Target, a DUF2293 domain-containing protein from Hyphomicrobiales: MPRTPRKERISRYSHAVVCQHVRKKHPGCPDFAVERIAAEIAGREWKGATLGRAVGIVMQSTLRHLMTEYETLLLHGIDREDARRRVQPKIEAMLAVWKRPPVSAGVVSR

Starting antibody Fv: VH: QVQLVQSGAEVKKPGASVKVSCKAFGYINGFSPAHWVRQAPGQGLEWVGWISPAFGITNYAQKFQGRVTMTRDTSISTAYMELSRLRSDDTAVYYCAREDYLTGALYIWGQGTMVTVSS VL: DIQMTQSPSSVSASVGDRVTIACRASESISDNLNWYQQRPGKAPQLLIYAASSLASGVPSRFSGSGSGTDFTLTINSLQPEDFATYYCQQGRKRPLTFGGGTKLEIK

Computed backbone of the complex, before any changes:
């Protein structure tokens, strides 16, 4: 017997709104990463996800692919779950850096 | 939305090479790999390999190792697959596909490029 | 390499029928199983990812289930546009591998 369809909330988030959110929540996130994360989020429909959840999901995946050996592990035959687990500490370390204001730059540049 | 457009059909002789292009339009340049999958007439889908756009890391199915090269030109949002030393059993439609790096699934496919290898 | 086995290789059914297609992996792939639909003369299209999640725009009459090694695709209330070949594909390890396909024919 087929299930009765449930209405799912579809959310879309503008590039500008995402950028503002990322800069507020992750002030140490460099501008090139903010732009990439915002583009990825703005190009999708989000089923049942708040902006904060969408940012968290995309930020983790972006770090995994750009800043870790994840793809190299896959190349060497490590399964996705194990590869994700092995690189997770580096992702967490990077996220912690991004949550803090930029070191200094000219004191505050990033 | 992302759309993948591939180069046109090719007819080649045994021993030649073919280079197929796959240009992305729309929200290109996620960090997700480009995959190539082929389908011989009346047959199923066969993975050829992939290239990571960020670092150019490639991985090919064993049967194509040594005969296939995958490259990309990020300035024009285009991925390429070149297959050399063609033989008649390379006759197939060659698809490019984009992996969704959040799910790992091949969610966008090009229209396919027919490559025919005949004497 | 992880081998994917689909059954049946073909099935004939009428509009309105319920159809199930099975896919088995040679080793556990957890939920790293995707389903694609390929209509005649067209490129494959993603139907289901992560064993049971519907891709964007896919009608609710499609559903997927399973984990580990045994998976099923179910089409409820078959429609004329569902005449196609269906492929499962594992994404747990490289090389990515596909099942042999199931051709769904309308009686």
């Amino acid at each position: 017997m087929p299930r009765t369809p449930r209405k799912e909330r579809i959310s879309r988030y503008s590039h500008a709104v995402v950028c503002q959110h990322v800069r507020k929540k992750h002030p140490g996130c460099p501008d090139f990463a903010v732009e990439r994360i915002a583009a990825e989020i703005a190009g999708r429909e989000w089923k049942g996800a708040t902006l904060g959840r969408a940012v968290g999901i995309v930020m983790q995946s972006t770090l995994r692919h750009l800043m870790t050996e994840y793809e190299t592990l896959l190349l060497h035959g490590i399964d996705r779950e194990d590869a994700r687990r092995r690189v997770q500490p580096k992702i967490e370390a990077m996220l912690a850096v991004w949550k803090r204001p930029p070191v200094s730059a000219g004191v505050v540049s990033r | 939305q992302v759309q993948l457009v591939q180069s046109g059909a090719e007819v080649k002789k045994p021993g030649a090479s073919v280079k197929v292009s796959c240009k992305a339009f729309g929200y290109i340049n996620g960090f997700s790999p480009a995959h190539w999958v082929r389908q011989a007439p009346g047959q199923g889908l066969e993975w050829v390999g992939w290239i990571s756009p960020a670092f150019g890391i490639t991985n090919y199915a064993q049967k194509f190792q040594g005969r296939v090269t995958m490259t990309r030109d990020t300035s024009i949002s285009t991925a390429y697959m070149e297959l050399s030393r063609l033989r008649s059993d390379d006759t197939a439609v060659y698809y490019c596909a984009r992996e969704d790096y959040l799910t790992g699934a091949l969610y966008i496919w090009g229209q396919g490029t027919m490559v025919t290898v005949s004497s | 390499d992880i081998q994917m086995t689909q059954s049946p290789s073909s099935v004939s059914a009428s509009v309105g029928d319920r159809v199930t297609i099975a896919c088995r992996a040679s080793e556990s792939i957890s939920d790293n199983l995707n389903w694609y639909q390929q209509r005649p003369g067209k490129a494959p299209q993603l139907l289901i990812y992560a064993a049971s999640s519907l891709a964007s725009g896919v009608p609710s009459r499609f559903s997927g289930s399973g984990s580990g090694t045994d998976f099923t695709l179910t089409i409820n209330s078959l429609q004329p546009e569902d005449f196609a070949t269906y492929y499962c594909q594992q994404g747990r390890k490289r090389p990515l591998t596909f099942g042999g396909g199931t051709k769904l024919e309308i009686k």

The site comprised helical target residues from R36 to E40, I57 to L75 and R80 to R84, together with loop residues including R44 and D79. The antibody heavy chain (HC) covered the portion from R36 to L75, and the light chain (LC) met D79, R80 and E81. Antibody residues carry an HC or LC prefix and are numbered sequentially along each chain; unprefixed residues belong to the target. All structures and binding outcomes were computed, and none came from experiment.

## Mutant 1

Y to T at HC position 27 was combined with K to Y at LC position 93. In the starting design, the first parent, HC Y27 had no steady contact and LC K93 lay against D79. The mutant was a far poorer predicted binder. It could not be placed reliably on the target, and the pairing left the responsible mutation unclear.

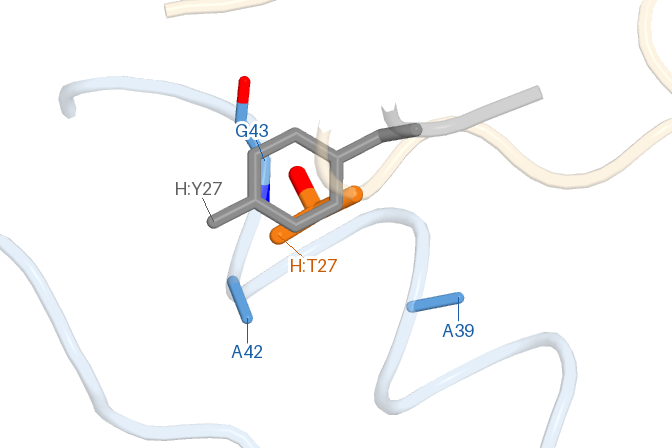
Y to T at HC position 27 near A39, A42 and G43, with the old side chain gray, the new one orange and target residues blue. These views use one predicted model apiece and draw its polar contacts as dashes; the text goes by what most predictions agree on, which may be fewer bonds.

## Mutant 2

K to H at LC position 93 replaced only the lysine resting on D79. This was predicted to impair binding severely, and no dependable pose emerged. A long, positive side chain probably suited the acidic D79 better than a mostly neutral ring.

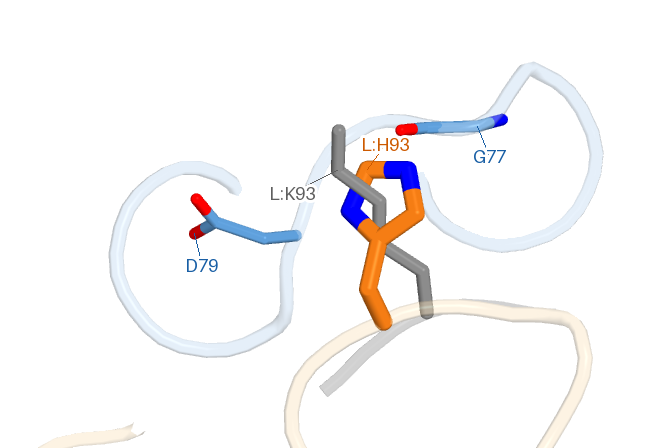
K to H at LC position 93, with target G77 and D79.

## Mutant 3

The mutations were P to F at HC position 33, which grazed E71, and N to D at LC position 32, which hydrogen-bonded to R80. Predicted binding was essentially unchanged. HC F33 packed against H65 and E71, HC F55 reached E71, and LC D32 formed a salt bridge with R80, all without evident net benefit.

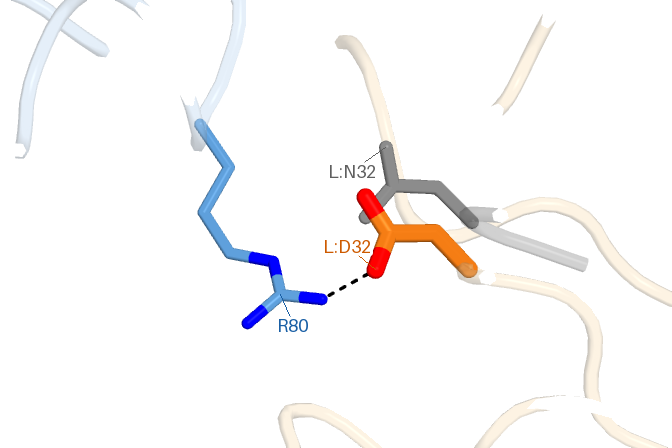
N to D at LC position 32, with target R80.

## Mutant 4

N to W at LC position 32 exchanged the hydrogen-bonding partner of R80 for a large aromatic residue. The mutant came out level with the parent in the prediction. LC W32 lay against R80 and R84, while HC E99 and LC G91 gained polar contacts with R80. These may have been offset as LC R94 neared the like-charged R80 and HC Y101 left E40.

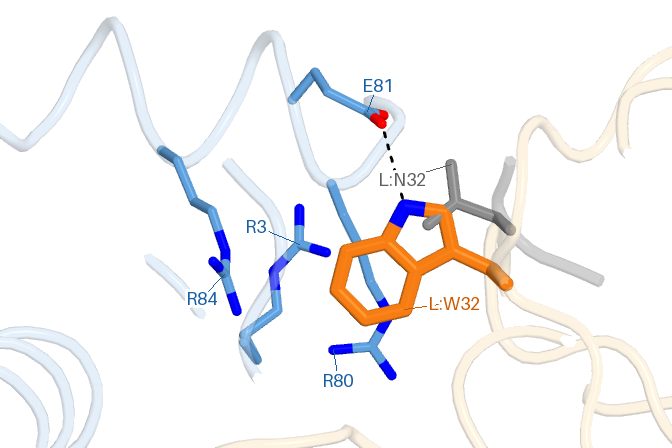
N to W at LC position 32, with target R3, R80, E81 and R84.

## Mutant 5

S to D at LC position 56, at the fringe of E45, accompanied K to Y at LC position 93, which contacted D79. The pair was expected to reduce affinity sharply and gave no reliable pose. Loss of LC K93, shared with mutants 1 and 2, was the likeliest cause.

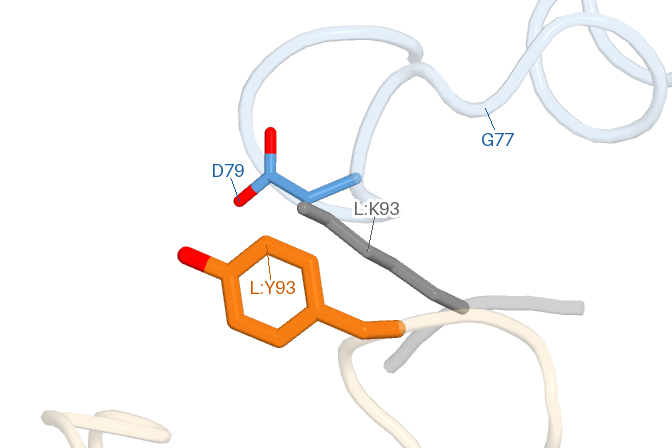
K to Y at LC position 93, with target G77 and D79.

## Mutant 6

T to A at HC position 58, which brushed L75, was paired with N to D at LC position 32, the partner of R80. The prediction showed no appreciable difference. HC A58 stayed peripheral and HC W50 gained contact with L75. The salt bridge from LC D32 to R80 again seemed worth no more than the hydrogen bond it replaced.

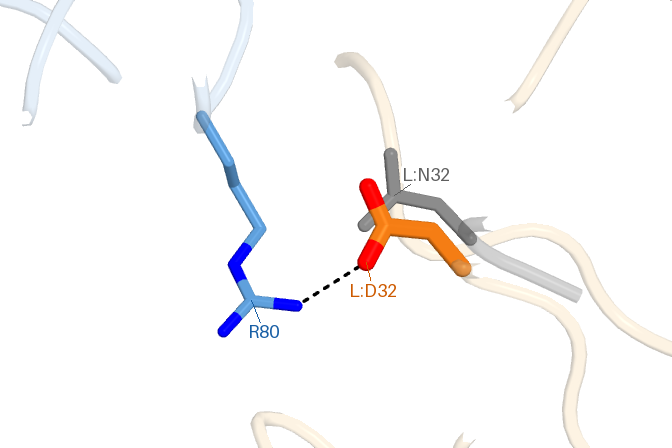
N to D at LC position 32, beside target R80.

## Mutant 7

R to Y at LC position 92 altered a residue that packed and formed a salt bridge with D79, and whose backbone hydrogen-bonded to that of R80. The mutant came out behind in the prediction. Its pose was uncertain, but the rigid ring may have fitted too poorly to repay the lost charge pair.

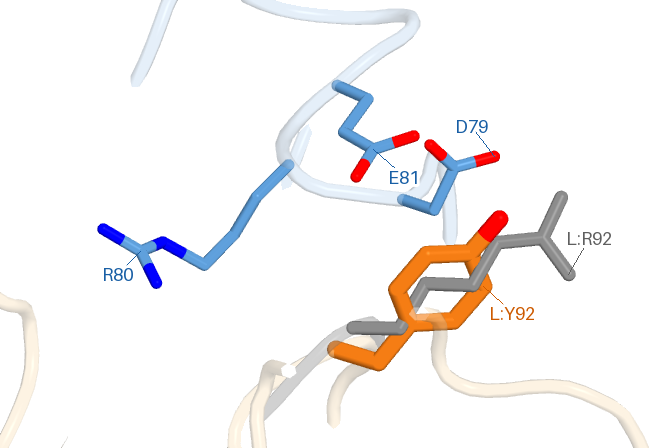
R to Y at LC position 92, with target D79, R80 and E81.

## Mutant 8

L to S at HC position 102 was made with S to K at LC position 30. The leucine had nestled against R44, I57 and V58, and the serine had hydrogen-bonded to E81. A much poorer predicted binder resulted, with no trustworthy pose. Lost hydrophobic packing was a plausible cause, although neither mutation was tested alone.

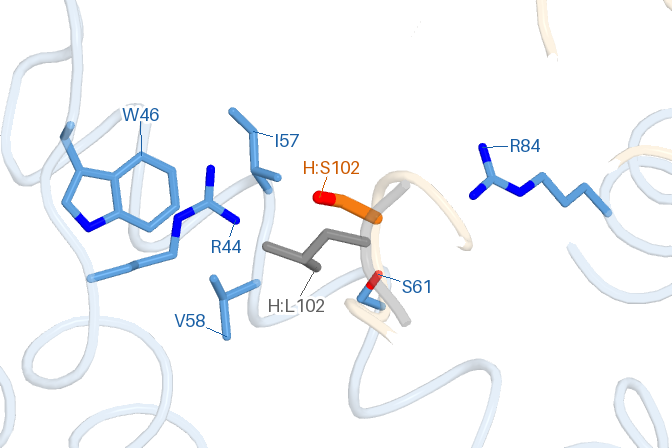
L to S at HC position 102, with target R44, W46, I57, V58, S61 and R84.

## Mutant 9

R to L at LC position 92 and R to F at LC position 94 replaced one arginine paired with D79 and another that scarcely reached L74. Together they were predicted to improve binding greatly, and this mutant replaced the starting design as parent.

LC L92 packed against D79 and E81 and kept the backbone bond to R80, while LC F94 settled on L74. R80 lost its bond to LC N32 but gained a salt bridge with HC E99 and a hydrogen bond from the LC G91 backbone. Better nonpolar packing and less positive charge near R80 probably both helped; the share of each mutation was unresolved.

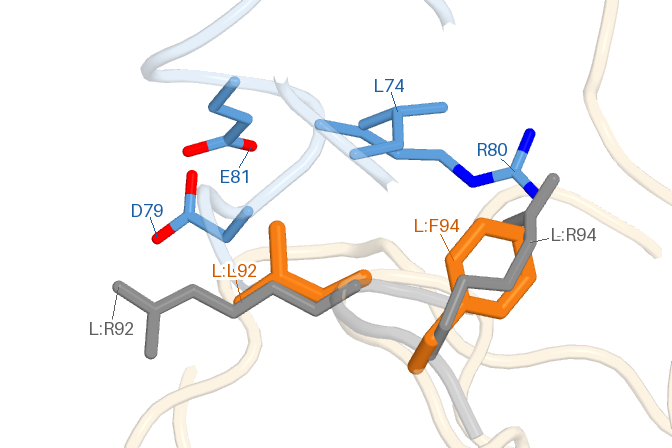
R to L at LC position 92 and R to F at LC position 94, with target L74, D79, R80 and E81.

## Mutant 10

F to L at HC position 31 trimmed a side chain that lay against R36 and L66 in the parent. The mutant was a better predicted binder and was carried forward. HC L31 contacted T62, H65 and L66, suggesting that a smaller, branched group fitted this helical surface more closely.

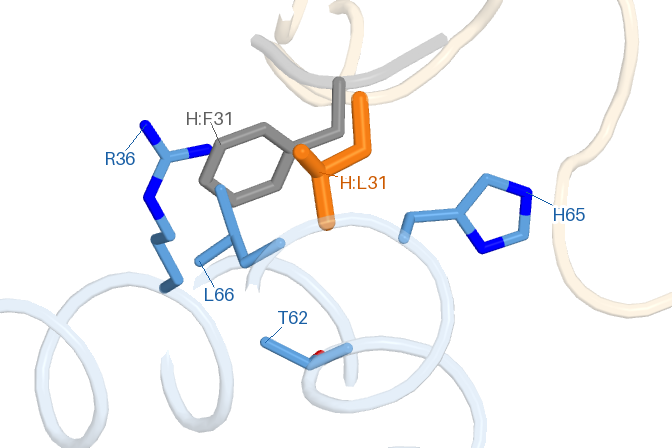
F to L at HC position 31, with target R36, T62, H65 and L66.

## Mutant 11

N to Y at HC position 29 removed an amide that touched and hydrogen-bonded to E40. Expected affinity held steady, and the parent was retained. HC Y29 rested on R44, and E40 bonded instead to HC Y101 and the HC G30 backbone. The gains were apparently balanced as HC Y101 lost its bond to T62 and HC L102 its contact with V58.

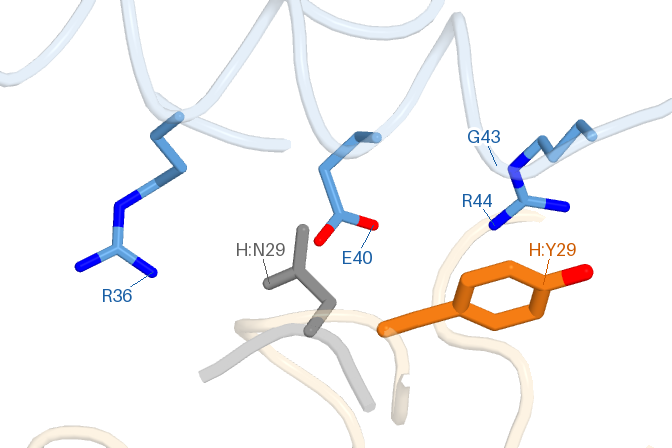
N to Y at HC position 29, with target R36, E40, G43 and R44.

## Mutant 12

L to N at LC position 92 put a polar group of similar size in place of the leucine lying on D79 and E81. This was expected to reduce affinity. The backbone bond to R80 survived, but the side-chain packing vanished, as did a hydrogen bond from LC N32 to E81. The leucine therefore seemed to contribute through its nonpolar surface.

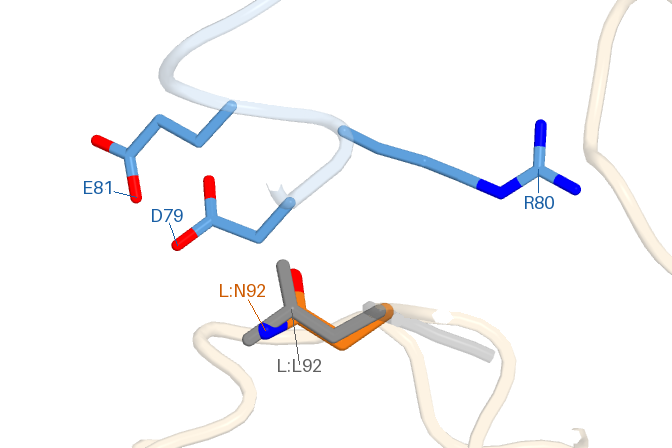
L to N at LC position 92, with target D79, R80 and E81.

## Mutant 13

S to R at LC position 56 lengthened a residue that only skimmed E45. Predicted binding stayed about the same. The arginine made merely glancing contact with E45 and K47, consistent with a position at the rim.

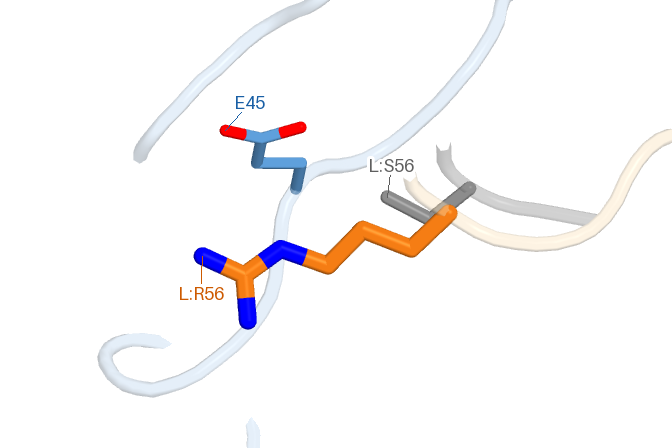
S to R at LC position 56, with target E45.

## Mutant 14

E to M at HC position 99 and D to S at HC position 100 removed salt bridges to R80 and R44, respectively; the aspartate had also sat near the like-charged E40. The mutant roughly tied with the parent in the prediction and was not kept. It adopted a different pose, with HC M99 on target F32 and HC S100 lacking a steady partner, so the tie did not show that the bridges were dispensable in the parent's pose.

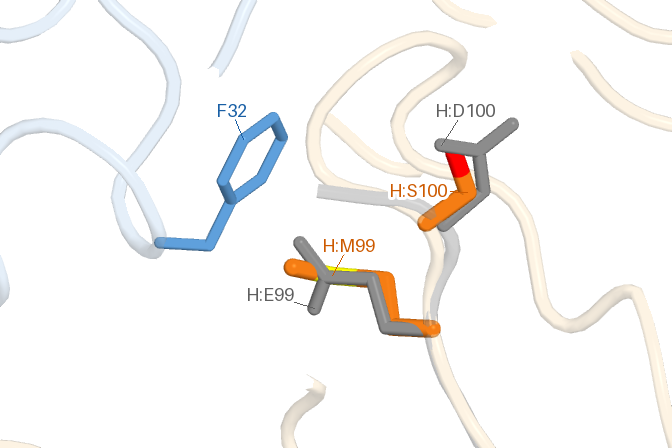
E to M at HC position 99 and D to S at HC position 100, with target F32 and the old binder laid onto the new pose.

## Mutant 15

G to D at HC position 30 was joined by A to K at HC position 54. The glycine had hardly reached R36, and the alanine had only brushed H65, L66 and E71. This mutant came out ahead in the prediction and became the parent.

HC D30 formed a salt bridge with R36, and HC K54 lay along L66, although its charge was close to R36. HC L31 gained packing with R36 and HC Y101 with T62, while HC N29 lost packing with E40. The new bridge and packing presumably outweighed the repulsion, but neither mutation was isolated.

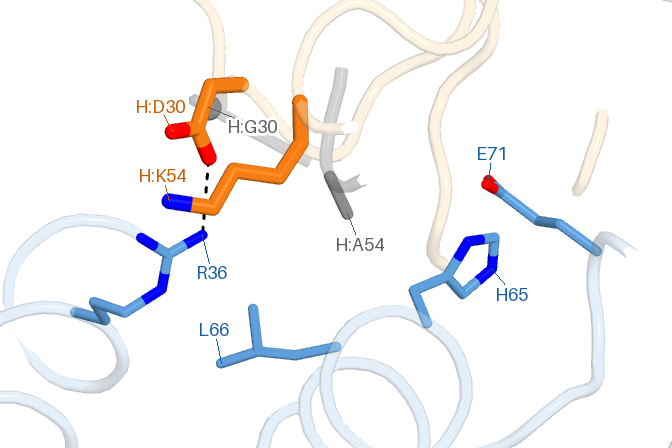
G to D at HC position 30 and A to K at HC position 54, with target R36, H65, L66 and E71.

## Mutant 16

S to G at HC position 52 removed a hydroxyl bonded to E71, and G to A at HC position 104 enlarged a residue just reaching R80. The combination was predicted to impair binding. HC A104 packed against R80 and HC P53 against E71, but HC G52 only grazed E71 and HC F55 left L66. The lost hydrogen bond or crowding at R80 could have been responsible.

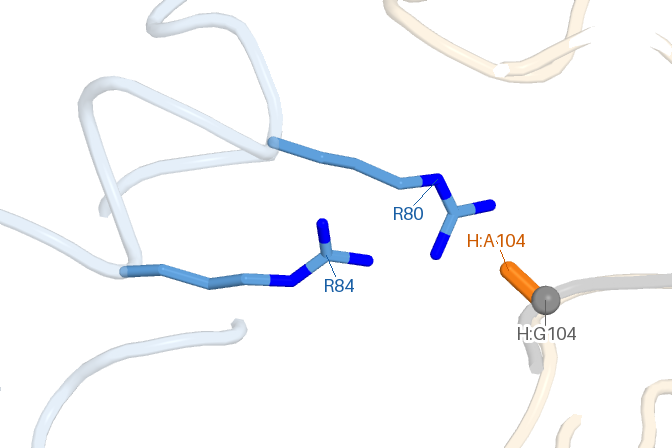
G to A at HC position 104, with target R80 and R84.

## Final design

Mutant 15 was the best overall and a far better predicted binder than the start. It carried HC D30, HC L31, HC K54, LC L92 and LC F94, and its interface was modelled with confidence.

Final sequence: VH: QVQLVQSGAEVKKPGASVKVSCKAFGYINDLSPAHWVRQAPGQGLEWVGWISPKFGITNYAQKFQGRVTMTRDTSISTAYMELSRLRSDDTAVYYCAREDYLTGALYIWGQGTMVTVSS VL: DIQMTQSPSSVSASVGDRVTIACRASESISDNLNWYQQRPGKAPQLLIYAASSLASGVPSRFSGSGSGTDFTLTINSLQPEDFATYYCQQGLKFPLTFGGGTKLEIK

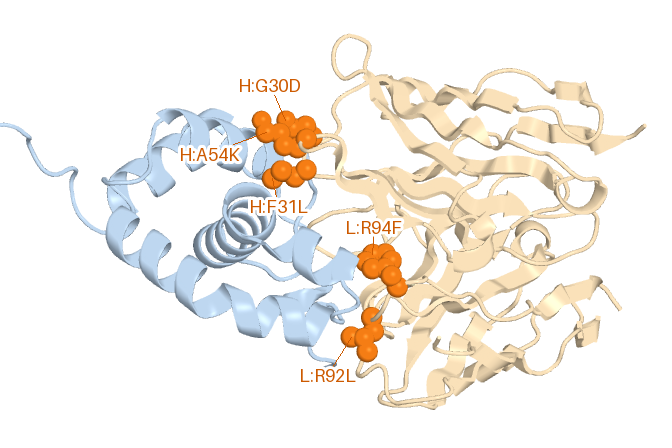
The final complex, with the target pale blue, the binder pale orange and side chains differing from the start as orange spheres.

The predictions favored well-fitted nonpolar side chains: leucine at HC position 31 against T62, H65 and L66, and leucine at LC position 92 against D79 and E81, introduced together with LC F94 on L74. They also favored a positive lysine at LC position 93 beside D79 and, as a pair, an acid at HC position 30 facing R36 with a lysine at HC position 54 on L66. The best model retained HC Y101 and HC L102 as its central packing residues, the HC S52 hydroxyl on E71, and acids at HC positions 99 and 100 opposite R80 and R44.

The predictions disfavored replacing LC K93 with a ring, placing tyrosine or asparagine at LC position 92, and the double mutations that removed HC L102 or HC S52. The substitutions tried at HC position 29 and LC positions 32 and 56 offered no predicted gain, even when they added contacts.